# Nanobody variants against a DUF5655 domain-containing protein

The target is a DUF5655 domain-containing protein from Pseudomonadota.

Target sequence: MGVSGGKAKKAAANSVLTERQQKWFASVEASLERDTGKSIVEWVKIAKKCPETAPRKRAQWFRDKYGLGVNRIAHIVSVAFPGGPSWDEPDALLDQLWKEKDGRAIYEAVVKLVRKEFPEAVIGPRKTFVSFSRKVQFAGILPSKVGKAEIGLPLPVSASKRLEPMKRRPWAEKHSGLLVLYSPKDVDAEVKRLLTLAWAKGA

Starting nanobody, numbered sequentially rather than by an antibody scheme: QLQLVESGGGLVQAGGSMRLSCAASGFTNIDIMGWHRQAPGKQRELVAKIKDGITSYDDSVKGRFTISRDNTKNTVYLQMNSLKVEDTAVYYCAARVRVLDYNSDYWGQGTQVTVSS

Backbone model:
């Protein structure tokens, strides 16, 4: 099963695209090749060599090394790494995940903190949780049966009296600590400290 | 080439009004358009979005800002009324293209809005 993610994905997409969609992709990619001298296939290979995983740093890497504008970078990255949320998709996934408004408020408070303290963090809503990633995922947040929300961290429970043992989850470290939150007021200096430690581990 | 070009920014006194425009070129399949802003030292935040005539706003601008879209010109507008100093930011136009599992965000270069007291 020799599968290049970018090439195999594009070929499958072409088999189901409307004529208008095919023309749009062809036009965008022809313009890219004309103006830069490299095909979309070549740019996808370059994208997969990028050492950055955060969208802003990835964009800066492309700008610094190749002088590409942000929208060409966005197109290349979307072909190279298909799927994932966009700036408006988090609302739909978040609405399904955070039906309970107290949990939603806690989630939003944590996001505010993460955005302020770790501006390079990638926030990825999923069906069952929201991921916070640096090079790797350094935290995850989901609705809690015990409280209103819970954060999984790749930290031992000894890092804080507020951490509880976390059973293995598909996205978590084996020795991860669980932080249960009951209201937005629980998103305090201790949560900031723990997220900072987790951020350092995601380097 | 794919471009989102903002216009209409500048300096305005608190309490005043301003209208931003964003023209999209090279797109035939924009799903959603919106406006984001980034104040100094803060992360970019969603201000308003519009999809198929349905609008959504950040709580801080509800009742003061209105987003609208002219699909024939592929242009989105942000009417900003009762402006406050805290609305000072670079305002960015955003668009999302969604085709099957292709999912990409496109951005303008931004336009400065400065609200003086």

All structures and effects on binding described here come from computation, not from experiment.

## Design 1

Q: In the binder's CDR3 loop, L100 rests against target A13 and L17, while S104 hydrogen-bonds to target S78 and the A74 backbone. Do L to A at position 100 and S to V at position 104 weaken binding?

A: Yes, predicted binding is far weaker, with no reliable bound arrangement. The shorter side chain at 100, the missing hydroxyl at 104, or both could be responsible. The starting design remains the current lead.

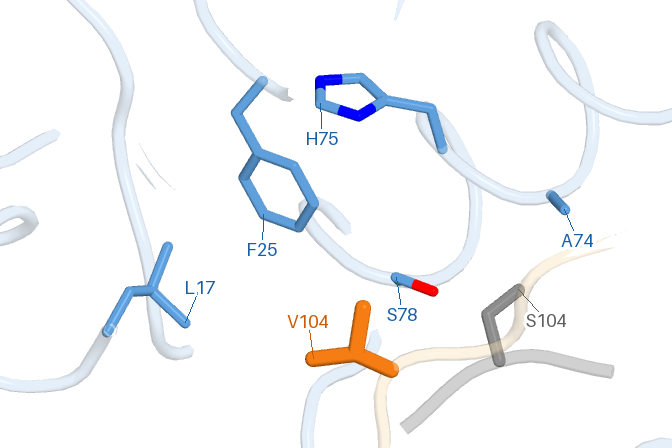
S to V at position 104, with the old side chain gray, the new one orange, and target residues including A74, H75 and S78 blue. In every panel, a dashed line is a polar contact in that particular model; the text goes by what most predictions agree on, which may be fewer bonds.

## Design 2

Q: Binder G34, in CDR1, grazes target W87, and binder S104 bonds to target A74 and S78. If we swap in G to F at position 34 and S to T at position 104, does the binder hold on any differently?

A: Yes, it is predicted to hold on better, and this becomes the current lead. T104 keeps the bond to target S78 and packs against A74 instead of bonding to it, while F34 only brushes target D88. Binder D105 gains a hydrogen bond to target W87, though binder I32 and K49 lose their packing there. Threonine may help by adding a methyl group while keeping a hydroxyl, but neither replacement is tested alone.

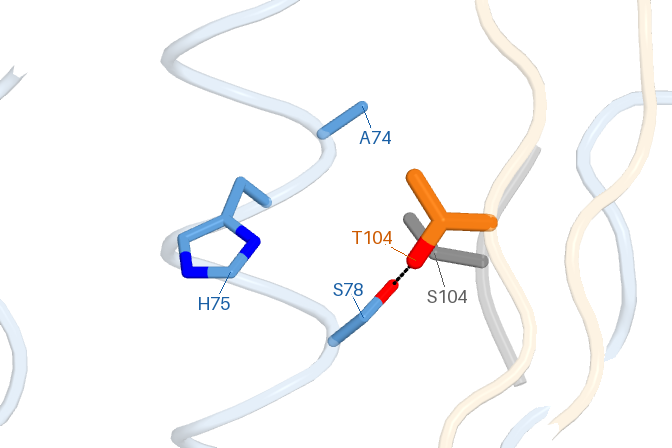
S to T at position 104, beside target A74, H75 and S78.

## Design 3

Q: Binder D105, in CDR3, hydrogen-bonds to target W87. How does D to G at position 105 rate as a modification?

A: Very harmful, most likely: the model finds no convincing complex. Glycine removes the bonding side chain and may also loosen the loop.

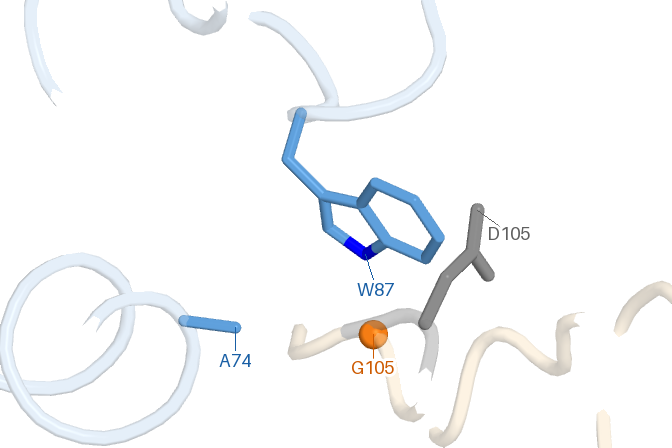
D to G at position 105, near target A74 and W87.

## Design 4

Q: Binder Y106, in CDR3, lies against target W24 and N71 and hydrogen-bonds to H75. Where does Y to D at position 106 belong: stronger binder, weaker binder or no change?

A: A much weaker binder in the prediction, with no dependable placement. Aspartate is probably too short and polar to replace the ring's packing.

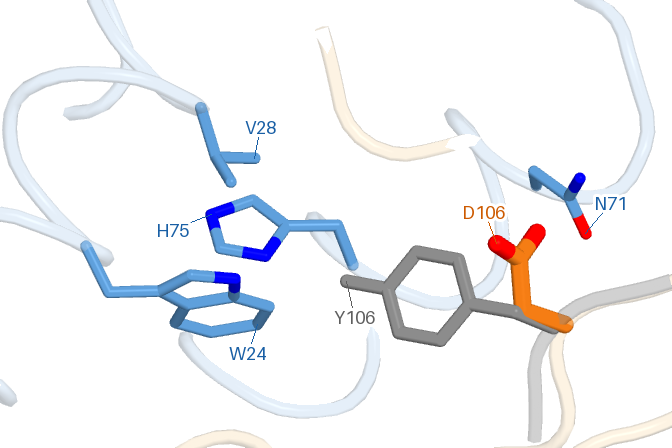
Y to D at position 106, overlaid on the earlier pose with target W24, V28, N71 and H75.

## Design 5

Q: Binder L100 touches target L17, and binder T104 meets target A74 and S78. With L to K at position 100 and T to L at position 104, does the variant bind more tightly than the current lead?

A: No, far less tightly by the model, which cannot place it with confidence. Lysine brings charge to a hydrophobic contact and leucine trades a hydroxyl for bulk, so either may hurt.

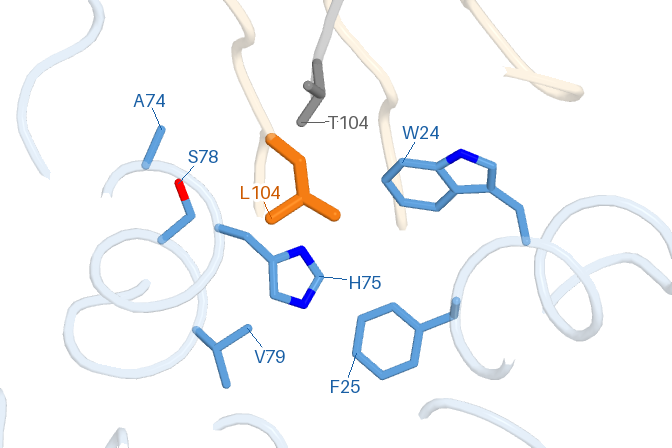
T to L at position 104, among target residues including A74, H75 and S78.

## Design 6

Q: In CDR3, binder Y102 nestles among target W24, F25, H75, S78 and V79, hydrogen-bonding to H75. Binder N103 bonds to target S86 and, through its backbone, S78. What happens to binding with Y to F at position 102 and N to Y at position 103?

A: It is expected to drop sharply, and no clear binding mode emerges. Both replacements remove groups that bond to the target, and a ring at 103 may crowd the loop. This design cannot separate those effects.

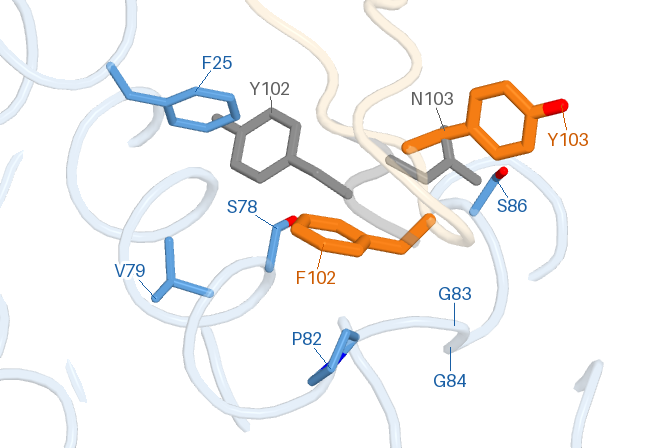
Y to F at position 102 and N to Y at position 103, overlaid on the earlier pose near target F25, S78, V79 and S86.

## Design 7

Q: Binder N29, in CDR1, just reaches target Q21, while binder T104 bonds to target S78. Do N to D at position 29 and T to V at position 104 make a weaker binder?

A: Yes, a far weaker one as modelled, without a trustworthy pose. Valine has nearly threonine's shape but cannot bond to target S78, a plausible cause, although the replacement at 29 is not excluded here.

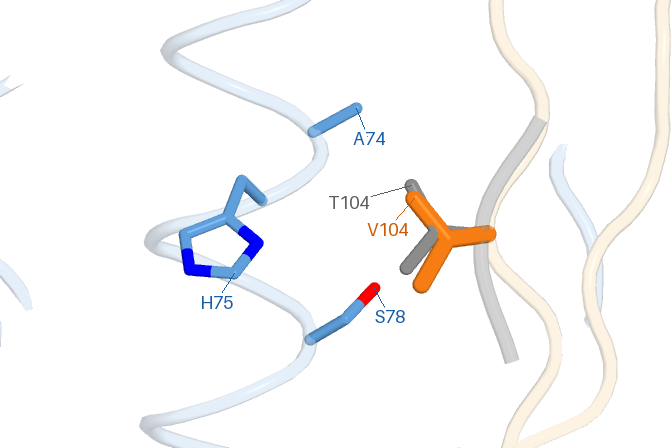
T to V at position 104, overlaid on the earlier pose beside target A74, H75 and S78.

## Design 8

Q: Binder V97, in CDR3, leans on target W24. If we swap in V to Y at position 97, does the binder's hold change?

A: Yes, it is predicted to lose hold badly, leaving its placement uncertain. The space beside target W24 may be too small for tyrosine.

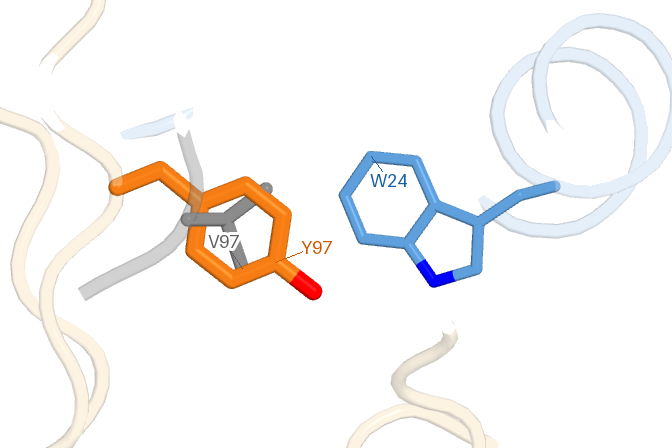
V to Y at position 97, overlaid on the earlier pose next to target W24.

## Design 9

Q: Binder Y106 contacts target W24, N71 and H75. How does Y to Q at position 106 rate?

A: Very harmful, most likely, as no credible complex is predicted. Glutamine is uncharged and can hydrogen-bond, yet fares like aspartate, suggesting that tyrosine's ring and reach matter.

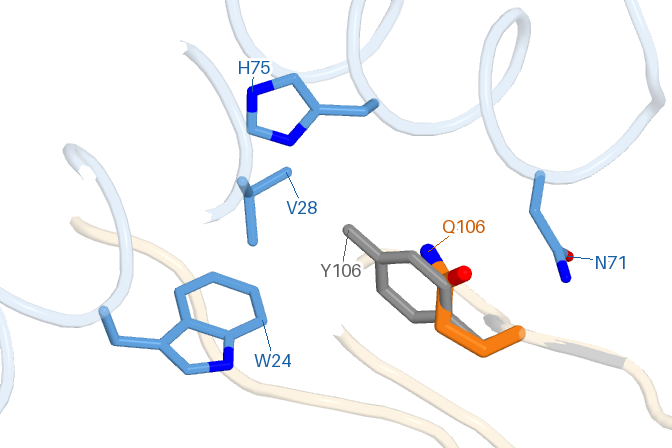
Y to Q at position 106, overlaid on the earlier pose with target W24, V28, N71 and H75.

## Design 10

Q: Binder Y102 sits between the target helices bearing F25 and H75, and binder D105 bonds to target W87. Do Y to S at position 102 and D to N at position 105 give a stronger binder, a weaker one or no change?

A: A far weaker one by computation, with no settled pose. Serine would leave the aromatic site largely empty, and asparagine removes a charge. Either could explain the loss.

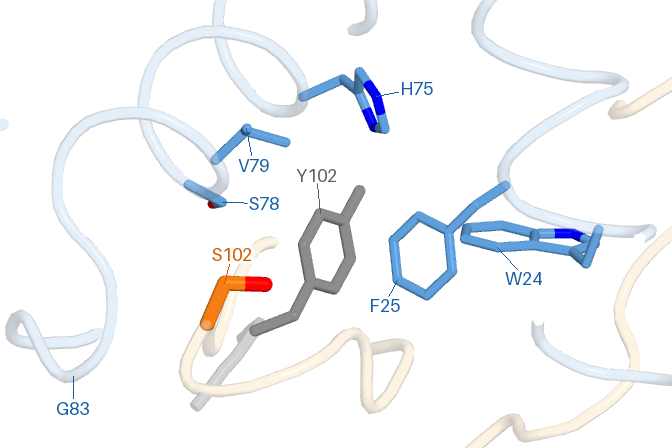
Y to S at position 102, overlaid on the earlier pose among target W24, F25, H75, S78 and V79.

## Design 11

Q: Binder F34 brushes target D88, and binder T104 meets target A74 and S78. Do F to H at position 34 and T to I at position 104 give tighter binding than the current lead has?

A: No, modelled binding is much looser, and the pose is unreliable. Another design without a hydroxyl at 104 fares poorly, though histidine may share the blame.

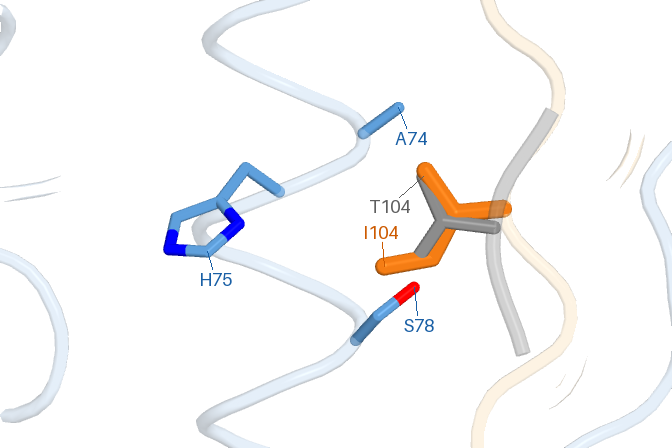
T to I at position 104, overlaid on the earlier pose beside target A74, H75 and S78.

## Design 12

Q: Binder V99, in CDR3, sits against target Q21 and F25. What happens to binding with V to I at position 99?

A: It is predicted to go up, making this the current lead. I99 keeps those contacts and also reaches target W24, so its extra carbon probably fills spare room along the helix. Binder N29 gains a hydrogen bond to target Q21, while binder T28 loses its packing against target R20.

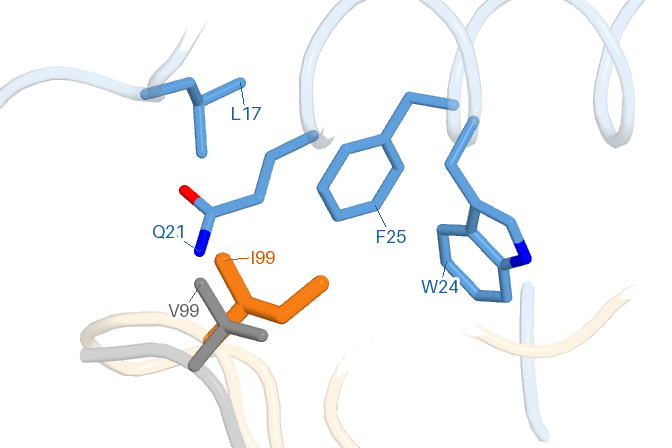
V to I at position 99, against target L17, Q21, W24 and F25.

## Design 13

Q: Binder F27, in CDR1, skims target W24. Binder R96, in CDR3, hydrogen-bonds to target S86 and forms a salt bridge with D88. Do F to M at position 27 and R to N at position 96 weaken the binder?

A: Yes, predicted binding is weaker. M27 still skims target W24, but N96 loses the salt bridge and hardly reaches target S86. Binder N103 and D105 also lose their bonds to target S86 and W87, respectively. These losses point toward arginine's removal without isolating it.

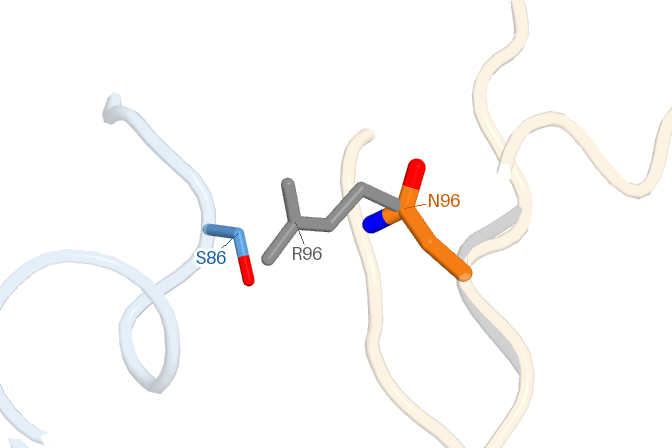
R to N at position 96 near target S86, with the old binder laid onto the new pose.

## Design 14

Q: Binder R96 engages target S86 and D88. Also in CDR3, binder D101 rests on target P82 and bonds backbone to backbone with G83. With R to G at position 96 and D to I at position 101, does the binder hold on differently?

A: Yes, its computed hold is far poorer. I101 keeps aspartate's contacts, but G96 makes no lasting contact, the pose shifts, and binder D105 again loses its bond to target W87. Losing arginine, perhaps compounded by glycine's flexibility, seems the likelier cause.

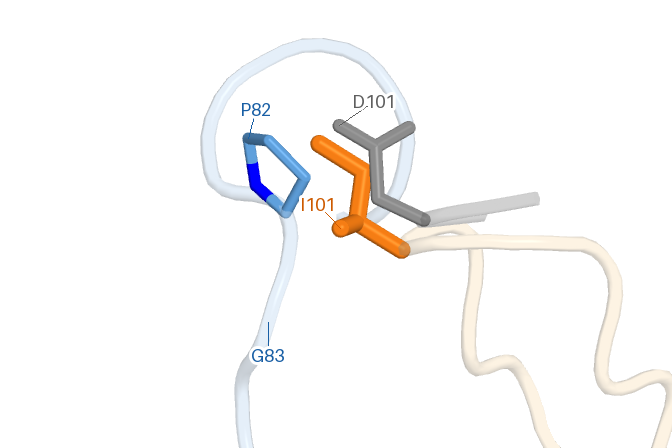
D to I at position 101 near target P82 and G83, with the old binder laid onto the new pose.

## Design 15

Q: The backbone of binder G26, in CDR1, hydrogen-bonds to target W24, and binder Y106 contacts target W24, N71 and H75. How do G to A at position 26 and Y to L at position 106 rate together?

A: Very harmful, most likely, with no well-defined complex predicted. Leucine lacks tyrosine's ring and hydroxyl, consistent with the earlier losses at 106, but alanine could also strain the backbone at 26.

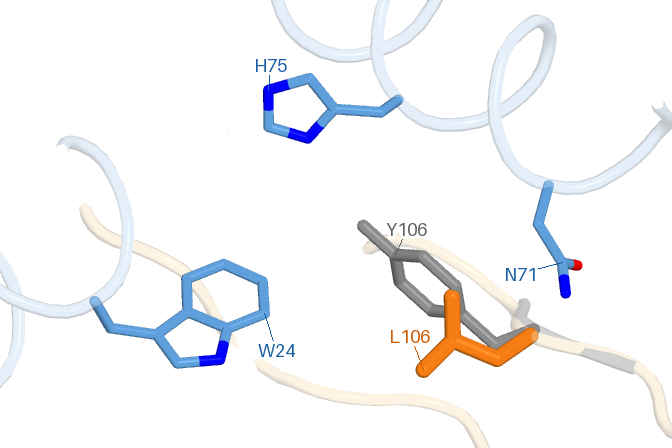
Y to L at position 106, overlaid on the earlier pose with target W24, N71 and H75.

## Design 16

Q: Binder L100 now lies along target loop residues S15, V16 and L17, while binder T104 bonds to target S78. Where do L to S at position 100 and T to V at position 104 fall: stronger, weaker or unchanged?

A: Far weaker in the model, which gives no secure placement. Lost hydrophobic packing and the lost hydroxyl are both plausible reasons.

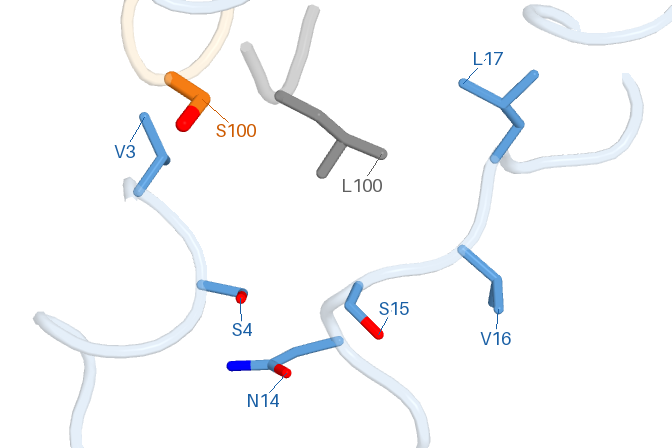
L to S at position 100, overlaid on the earlier pose near target S15, V16 and L17.

## Design 17

Q: Binder N29 hydrogen-bonds to target Q21, and binder Y102 bonds to target H75 from its site between the helices. With N to D at position 29 and Y to F at position 102, does the variant bind more tightly than the current lead?

A: Yes, more tightly by prediction, and it becomes the current lead. D29 keeps the bond to target Q21, packs against it and adds a salt bridge to R20. F102 retains the ring's packing without bonding to target H75. The new charge pair may explain the gain, though the replacements are not separated. Their success here suggests that the partner replacements, at 103 and 104, drove the losses in designs 6 and 7.

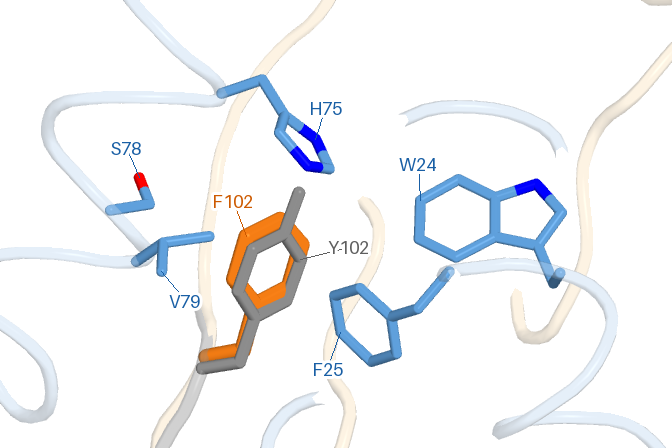
Y to F at position 102, among target W24, F25, H75, S78 and V79.

## Design 18

Q: Binder D101 touches target P82 and shares a backbone hydrogen bond with G83. What happens to binding with D to L at position 101?

A: It is expected to stay about the same, so the current lead keeps D101. L101 preserves those contacts and also rests on target G83. The side chain probably matters little because the backbone makes the bond, which further implicates position 96 in design 14.

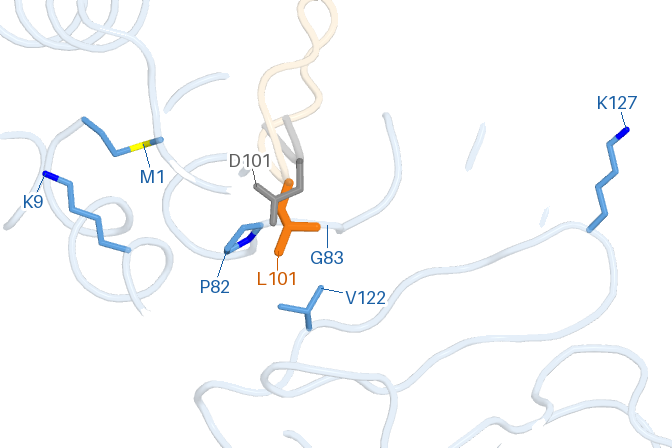
D to L at position 101, with target residues including P82 and G83.

## The final design and what the target favors

Design 17 is the best overall, with far better predicted binding than the start. It carries N to D at position 29, G to F at 34, V to I at 99, Y to F at 102 and S to T at 104.

Final sequence: QLQLVESGGGLVQAGGSMRLSCAASGFTDIDIMFWHRQAPGKQRELVAKIKDGITSYDDSVKGRFTISRDNTKNTVYLQMNSLKVEDTAVYYCAARVRILDFNTDYWGQGTQVTVSS

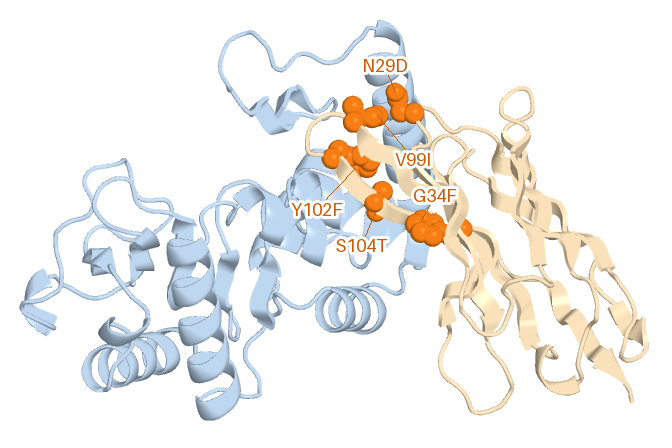
The whole final complex, with the target pale blue, the binder pale orange and side chains that differ from the start as orange spheres.

The predictions favor a CDR3 that fits hydrophobic side chains closely against the target's helices, around W24, F25 and H75. In the binder, that means compact valine at 97, isoleucine at 99, an aromatic ring at 102 and tyrosine at 106. A small side chain with a hydroxyl appears to suit 104, facing target S78, and leucine to suit 100, facing target L17, though both inferences rest on paired replacements.

Along the target loop from S86 to E89, the predictions favor keeping binder R96, N103 and D105 for salt bridges and hydrogen bonds, with binder F34 resting against target W87 and D88. An acidic residue at binder position 29 complements target R20, while binder position 101 accepts either aspartate or leucine.

The binder changes they argue against are tyrosine's bulk at 97 or 103, a purely hydrophobic side chain at 104, loss of the ring at 102 or 106, and removal of the charged side chain at 96 or 105.